Designing a nanobody against a phosphoglycerate mutase

Target, phosphoglycerate mutase from a Flavobacteriales bacterium: MRWWFPYSFLVFAWIMGCSAAREVGAVSERTTVYVVRHAEKASNDLDAPLSPSGVVRADALAERLSDAGVQRVYASEVQRTQRTVAPLAERNGLSVEVVPALAIDDLVGRILREDRGRVVLVAGHDHTVPAIVQKLSGQAVEAIPAQVFDRLYKVVITADGTAEVTVSQYGAITP

Starting nanobody: EVQLVESGGGLVQAGGSLRLSCVASGIDVEKSWMAWYRQPPGNERDWVATILLERTFYADSVKGRFTVSRDNAKNTLYLQMNSLEPEDTATYYCWDTNDRIWGQGTLVTVSS

Backbone model:
């Protein structure tokens, strides 16, 4: 009887979990996309690595999104975007999916087709991040100045295709 | 001043081939991050292919049919287009990613 009571209460909580299925269903109907520019680079070389401050920023991104439940990670074909998201990808046991920087329609189409109901992280470039956000949400966002690396775009897309865009900062503040 | 001049467009029958050229000035094609785009009639520009150092990338719609390359001595980027389909009809543009410069475009028409 005493052991049955604890199990019986857990079963009732499980039945209450079925009553909360509407909340789980609503969460599964939302697609959340975090979009960032690559962190600070060490040089102007075409495939420059992250600078020391860029490495710190990549770690800050992983910390900022540690509880976000990121399930897919995308970056472009250069190492600085890949390295920016690598700490989070490693923390969550994910591979970084590479999509060429200029293949914005392919990236957005893949997210909307394959990642519906999931939480996604994307690292792009100062000129591609606004376009990615625009194509995901239908909302224009401001250009990213050359020295700004701290913006975190959050795009939440509901099943009917409506979207909300919020912009916040993470890591060390840039001008 | 960076300039990109595309050429090699024209009328071709389905199944045919064309090679487009993009002659660059003001940049070194060997050390650039360049791409081809196309704009079908009445549509927006679509990404076609990218070349970055020794790496090339292609849109799914052209994979296996199109090849991007360069001739460093002529400072020229090429797009070899094989097995052309009517859906490949577009104005094709060369793009320099770092300088964010477009060429003037060259029209490709693929007839059935």
């Amino acid at each position: 009887m005493r052991w049955w009571f604890p199990y019986s209460f857990l079963v009732f909580a499980w039945i209450m979990g079925c009553s909360a299925a509407r909340e789980v269903g609503a969460v599964s109907e939302r697609t959340t996309v975090y979009v960032v520019r690559h962190a600070e680079k060490a040089s102007n070389d075409l495939d420059a690595p992250l600078s020391p401050s860029g490495v710190v920023r990549a770690d800050a991104l992983a910390e900022r999104l540690s509880d976000a439940g990121v399930q897919r990670v995308y970056a472009s074909e250069v190492q600085r975007t890949q390295r920016t998201v690598a700490p989070l990808a490693e923390r969550n046991g994910l591979s970084v999916e590479v999509v060429p920087a200029l293949a914005i329609d392919d990236l957005v189409g893949r997210i909307l087709r394959e990642d519906r109901g999931r939480v996604v992280l994307v690292a792009g470039h100062d000129h591609t991040v606004p376009a990615i956000v625009q194509k995901l949400s239908g909302q224009a966002v401001e250009a990213i100045p050359a020295q700004v690396f701290d913006r975190l775009y959050k795009v939440v897309i509901t099943a009917d295709g409506t979207a909300e865009v919020t912009v916040s900062q993470y890591g060390a503040i840039t001008p | 001043e960076v300039q990109l001049v595309e050429s090699g467009g024209g009328l071709v029958q389905a199944g045919g081939s064309l090679r487009l050229s993009c002659v660059a000035s003001g940049i070194d094609v060997e050390k650039s991050w360049m791409a081809w785009y196309r704009q079908p009639p009445g549509n927006e520009r679509d990404w076609v292919a990218t070349i970055l150092l020794e790496r090339t990338f292609y849109a799914d719609s052209v994979k296996g049919r199109f090849t991007v390359s360069r001739d460093n001595a002529k400072n020229t980027l090429y797009l070899q287009m094989n097995s052309l389909e009517p859906e490949d009809t577009a104005t094709y543009y060369c793009w320099d990613t770092n300088d964010r410069i477009w060429g003037q475009g060259t029209l490709v028409t693929v007839s059935s």

The site spans the target's loop residues Leu46, Asp47, Glu77, Val78, Pro100 to Ala103, His125 and Asp126, and its helical residues Arg80, Asp105, Asp106, His127 and Lys135. Numbering runs sequentially along each chain, not by an antibody scheme. Every replacement is made in the nanobody, and each design is compared with the working design, the best so far. All structures and effects on binding are computed judgments, not measurements.

1. Does methionine in place of Trp33, with glutamate in place of Arg55, weaken or strengthen predicted binding? Prediction: it weakens it greatly. Trp33 in CDR1 lies against the target's Glu77, Val78, Ala101 and His125. Arg55 in CDR2 forms a salt bridge with the target's Asp47 and a hydrogen bond to its Glu77 backbone. No reliable pose remains; losing the broad ring and putting an acid near acids could both contribute.

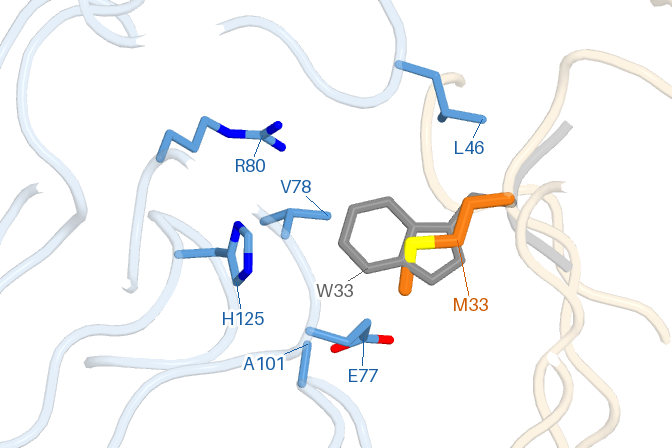
Methionine in place of Trp33 near target Glu77, Val78, Ala101 and His125, with the old side chain gray, the new orange and target residues blue. Only one of the repeated predictions is pictured each time, with dashes for its possible hydrogen bonds; only those that persist from model to model count as bonds in the text.

2. Up, down or flat: where does isoleucine in place of Phe57 take predicted binding? Prediction: down. Both side chains at this CDR2 position rest on the target's Glu77 and Pro100, so the contacts alone do not explain the drop. A flat ring may fit against proline better than a branched chain does.

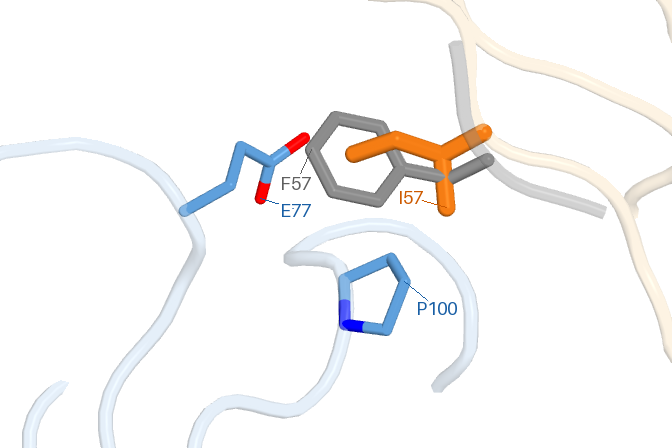
Isoleucine in place of Phe57, beside target Glu77 and Pro100.

3. A colleague expects poorer binding with isoleucine in place of Trp33 and methionine in place of Phe57. Do you agree? Prediction: yes, far poorer. Both rings flanking the target's Glu77 are gone, and the nanobody cannot be placed with confidence. Hydrophobicity alone seems insufficient, though the two effects cannot be separated.

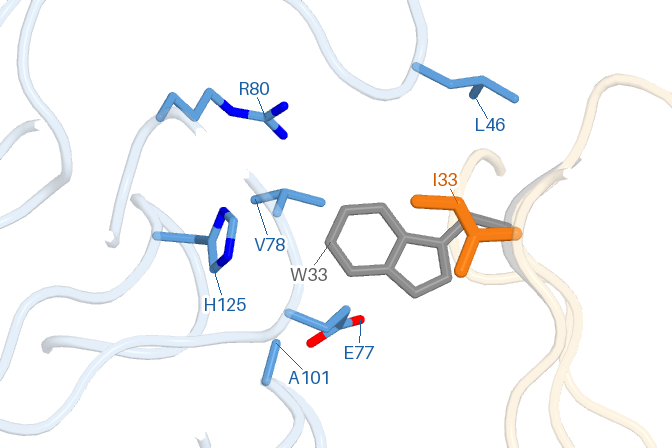
Isoleucine in place of Trp33, near target Glu77, Val78, Ala101 and His125.

4. Is modelled binding weaker or stronger with isoleucine in place of Thr50 and asparagine in place of Leu53? Prediction: much weaker. In CDR2, Thr50 grazes the target's Glu77 and Leu102, while Leu53 leans on its Leu46. The new pose is uncertain, perhaps from crowding at 50 or a lost nonpolar contact at 53.

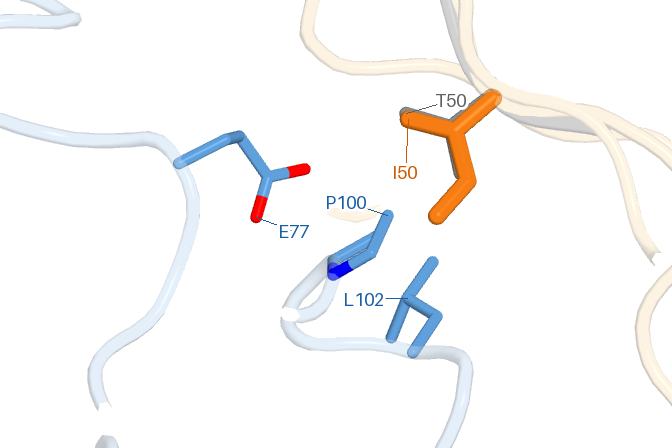
Isoleucine in place of Thr50, overlaid on the earlier pose near target Glu77, Pro100 and Leu102.

5. With asparagine in place of Arg55 and leucine in place of Phe57, does predicted binding rise, fall or hold? Prediction: it falls steeply. Leu57 still meets the target's Glu77 and Pro100, but the short, neutral Asn55 keeps neither of arginine's links to Asp47 and Glu77. Either replacement may share in the loss.

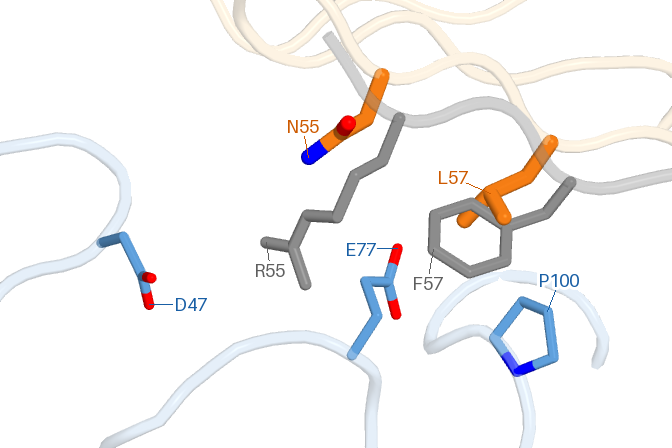
Asparagine in place of Arg55 and leucine in place of Phe57, near target Asp47, Glu77 and Pro100.

6. Would you expect asparagine in place of Ser32 to bind more poorly than the working design? Prediction: no, it binds more strongly. This CDR1 position only brushes the target's Leu46 before and after, so the contacts leave the gain unexplained. Asn32 enters the working design.

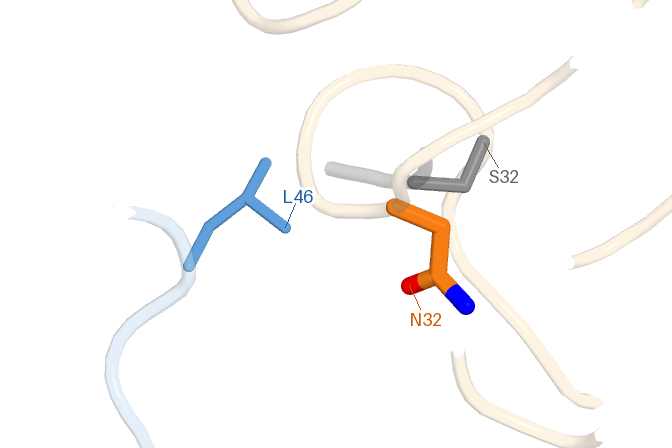
Asparagine in place of Ser32, beside target Leu46.

7. Does alanine in place of Thr50, with serine in place of Leu52, weaken or strengthen modelled binding? Prediction: it weakens it sharply. Leu52 in CDR2 covers the target's Leu46, and Thr50 lightly touches its Glu77 and Leu102. With both shortened, no dependable pose emerges, plausibly because nonpolar packing is lost.

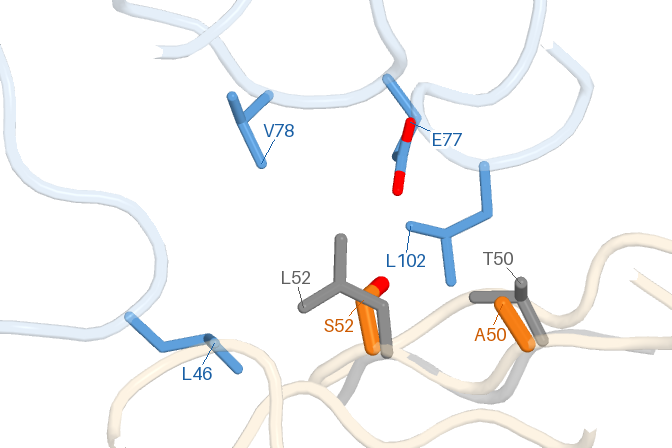
Alanine in place of Thr50 and serine in place of Leu52, near target Leu46, Glu77 and Leu102.

8. Up, down or flat: what is expected of leucine in place of Arg100? Prediction: far down. Arg100 in CDR3 pairs with the target's Asp126 and lies along its His127. This replacement alone leaves the pose uncertain, suggesting that a nonpolar chain cannot substitute for arginine's charge and reach.

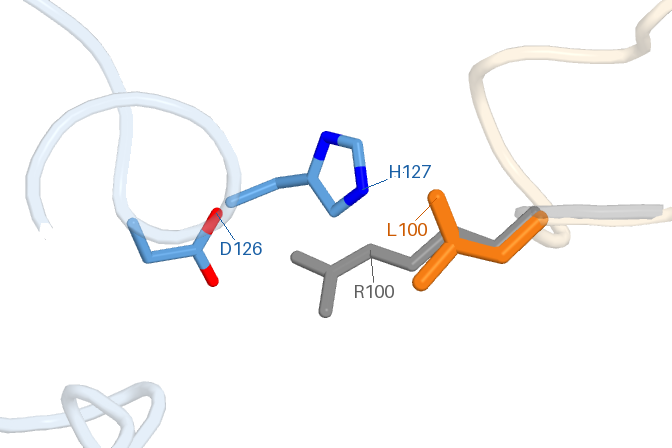
Leucine in place of Arg100, overlaid on the earlier pose near target Asp126 and His127.

9. A colleague predicts poorer binding with lysine in place of Trp33. Is that so? Prediction: yes, much poorer. In the working design, the ring covers the target's Val78, Ala101 and His125; with lysine, no trustworthy pose is found. A thin, charged chain probably cannot fill that space, even with the target's acidic Glu77 nearby.

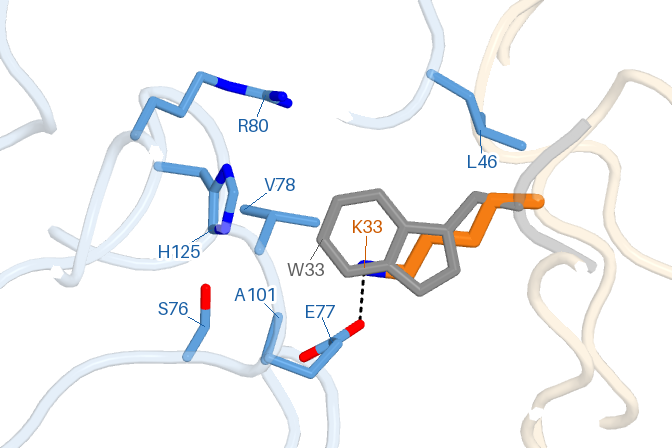
Lysine in place of Trp33, near target Glu77, Val78, Ala101 and His125.

10. Does serine in place of Trp33, with tyrosine in place of Asn98, weaken or strengthen predicted binding? Prediction: it weakens it greatly. Asn98 in CDR3 only skims the target's Leu46, whereas Trp33 packs broadly. The pose is again unreliable, as in every design lacking this tryptophan, so tyrosine's own effect is unknown.

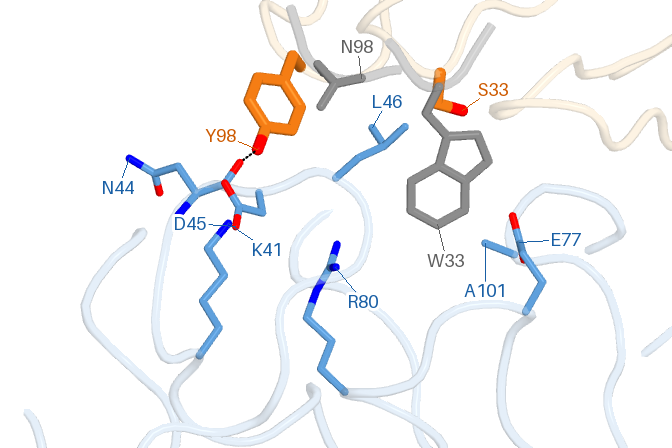
Serine in place of Trp33 and tyrosine in place of Asn98, near target Leu46, Glu77 and Ala101.

11. Does threonine in place of Arg55 send modelled binding up, down or nowhere? Prediction: down. Arginine's hydrogen bond to the backbone of the target's Glu77 disappears, and threonine makes no lasting contact. It is probably too short to reach.

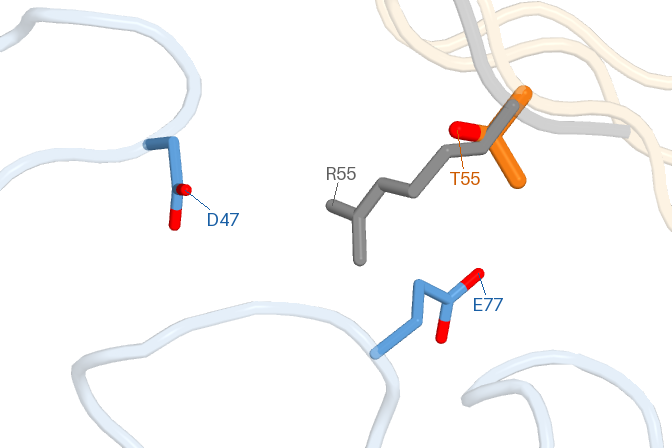
Threonine in place of Arg55, near target Asp47 and Glu77.

12. Should we expect poorer binding with threonine in place of Asp28 and tyrosine in place of Phe57? Prediction: no, binding is stronger. Position 28 in CDR1 has no stable target contact either way, and tyrosine keeps an aromatic ring on the target's Glu77 and Pro100. The contacts do not reveal which replacement helps, and both join the working design.

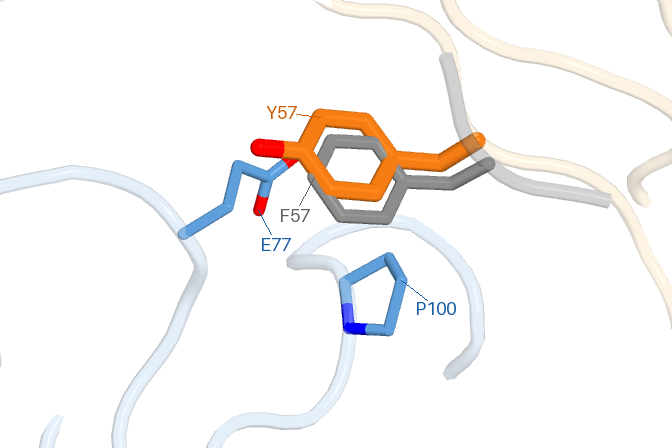
Tyrosine in place of Phe57, beside target Glu77 and Pro100.

13. Is predicted binding weaker or stronger with lysine in place of Tyr57 and glycine in place of Trp95? Prediction: far weaker, with no convincing pose. The ring on the target's Glu77 and Pro100 is removed. Trp95 in CDR3 scarcely meets the target's Leu102, but flexible glycine might also unsettle the loop.

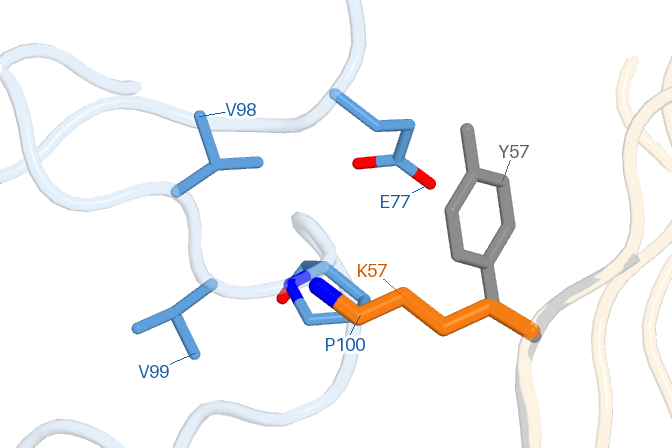
Lysine in place of Tyr57, overlaid on the earlier pose near target Glu77 and Pro100.

14. Up, down or flat: how does aspartate in place of Thr97 affect modelled binding? Prediction: up. Threonine at this CDR3 position simply rests against the target's His127. Aspartate keeps that contact and adds a hydrogen bond, while the nanobody's Arg100 also gains one to His127. A carboxylate is a good acceptor for histidine, which likely explains the gain. Asp97 is carried forward.

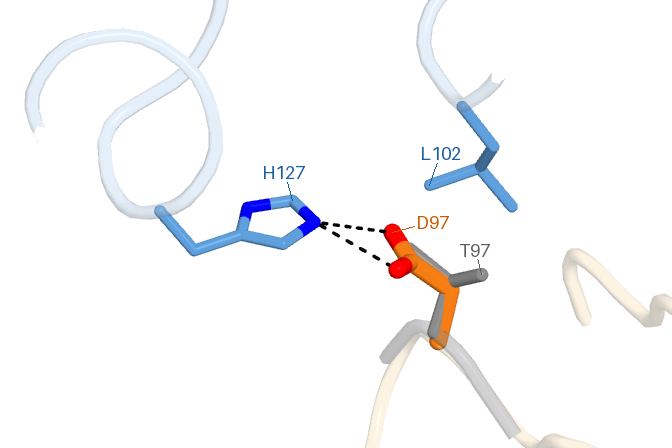
Aspartate in place of Thr97, near target Leu102 and His127.

15. A colleague expects poorer binding with arginine in place of Glu30 and tyrosine in place of Leu52. Do you agree? Prediction: yes, far poorer. Glu30 in CDR1 brushes the target's Leu46 and Leu52 packs against it. The nanobody now adopts a different pose, with neither new residue in regular contact. Tyrosine's bulk or the reversed charge could be responsible.

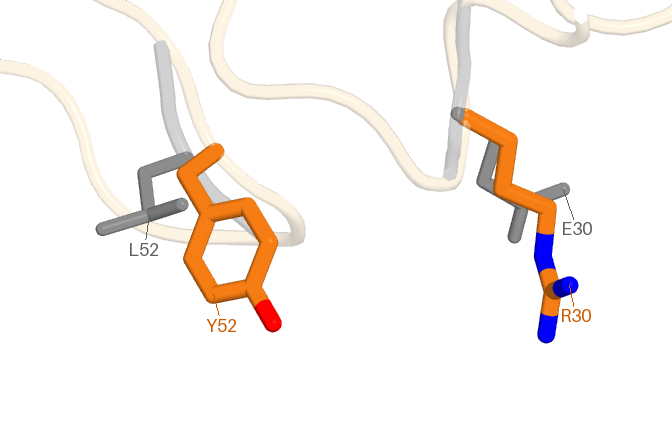
Arginine in place of Glu30 and tyrosine in place of Leu52, with the old binder overlaid on the new pose and no target residue near enough to draw.

16. Does serine in place of both Thr50 and Asp97 weaken or strengthen predicted binding? Prediction: it weakens it. Ser50 keeps threonine's light contacts, but Ser97 loses the target's His127 and merely grazes its Leu102. The nanobody's Asp60 also comes near the target's Asp106, a like charge. The lost hydrogen bond is a plausible cause, though it is not tested alone.

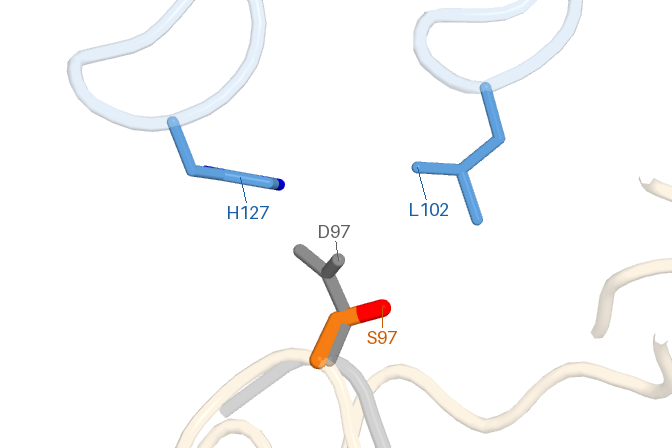
Serine in place of Asp97, near target Leu102 and His127.

17. With lysine in place of Arg55 and valine in place of Arg100, does modelled binding rise, fall or hold? Prediction: it falls steeply. The salt bridges to the target's Asp47 and Asp126 vanish, along with both arginines' hydrogen bonds. The nanobody's Asp97 also loses the target's His127, while its Trp95 settles against Leu102. Lysine makes no persistent contact despite keeping the charge.

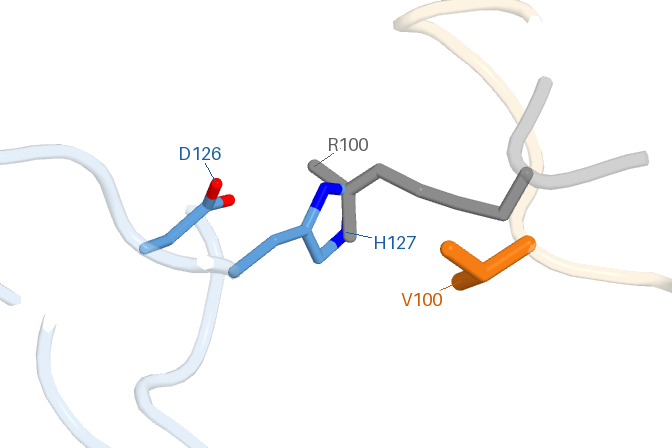
Valine in place of Arg100, near target Asp126 and His127.

18. Would you expect poorer binding with asparagine in place of Arg55 and glycine in place of Arg100? Prediction: yes, much poorer. Neither residue holds on to the target, so the arginines' links to its Asp47, Glu77, Asp126 and His127 are lost. This fits the declines seen when each arginine is replaced alone.

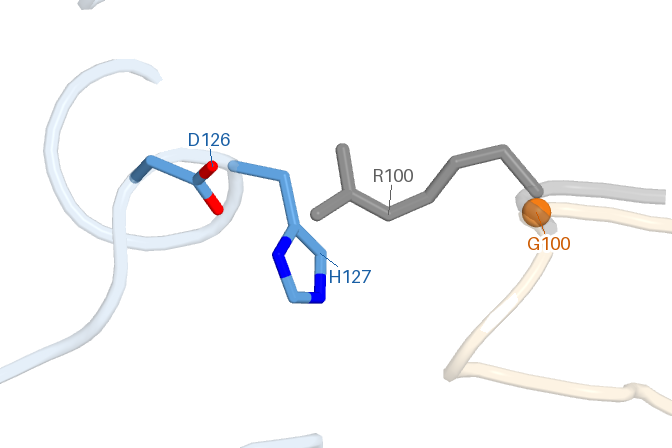
Glycine in place of Arg100, near target Asp126 and His127.

The best overall is design 14, which carries Thr28, Asn32, Tyr57 and Asp97. It has a confidently modelled interface and is predicted to bind far better than the start.

Final sequence: EVQLVESGGGLVQAGGSLRLSCVASGITVEKNWMAWYRQPPGNERDWVATILLERTYYADSVKGRFTVSRDNAKNTLYLQMNSLEPEDTATYYCWDDNDRIWGQGTLVTVSS

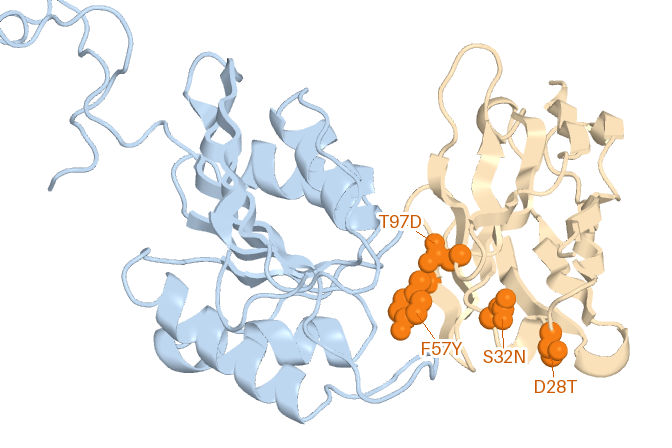
The final complex, with the target pale blue, the binder pale orange and the side chains that differ from the start as orange spheres.

The predictions favor a binder with broad rings at the site's packing surfaces: tryptophan at 33 over the target's Glu77, Val78, Ala101 and His125, and an aromatic residue at 57 against its Glu77 and Pro100. They also favor long, positive arginines at 55 and 100, reaching the target's Asp47 and Asp126, and aspartate at 97 to hydrogen-bond with its His127. Leucines at 52 and 53 appear to suit the target's Leu46, although neither is replaced alone. Asparagine at 32 is favored for reasons the contacts do not show.

In the final model's framework, Tyr37 and Trp47 pack around the target's Leu102, Glu44 pairs with its Lys135, and the nanobody's Asp46 sits near the like-charged target Asp105; none of these positions is tested. The predictions argue against giving up the rings at 33 and 57, shortening or neutralizing either arginine, and disturbing the leucine pair.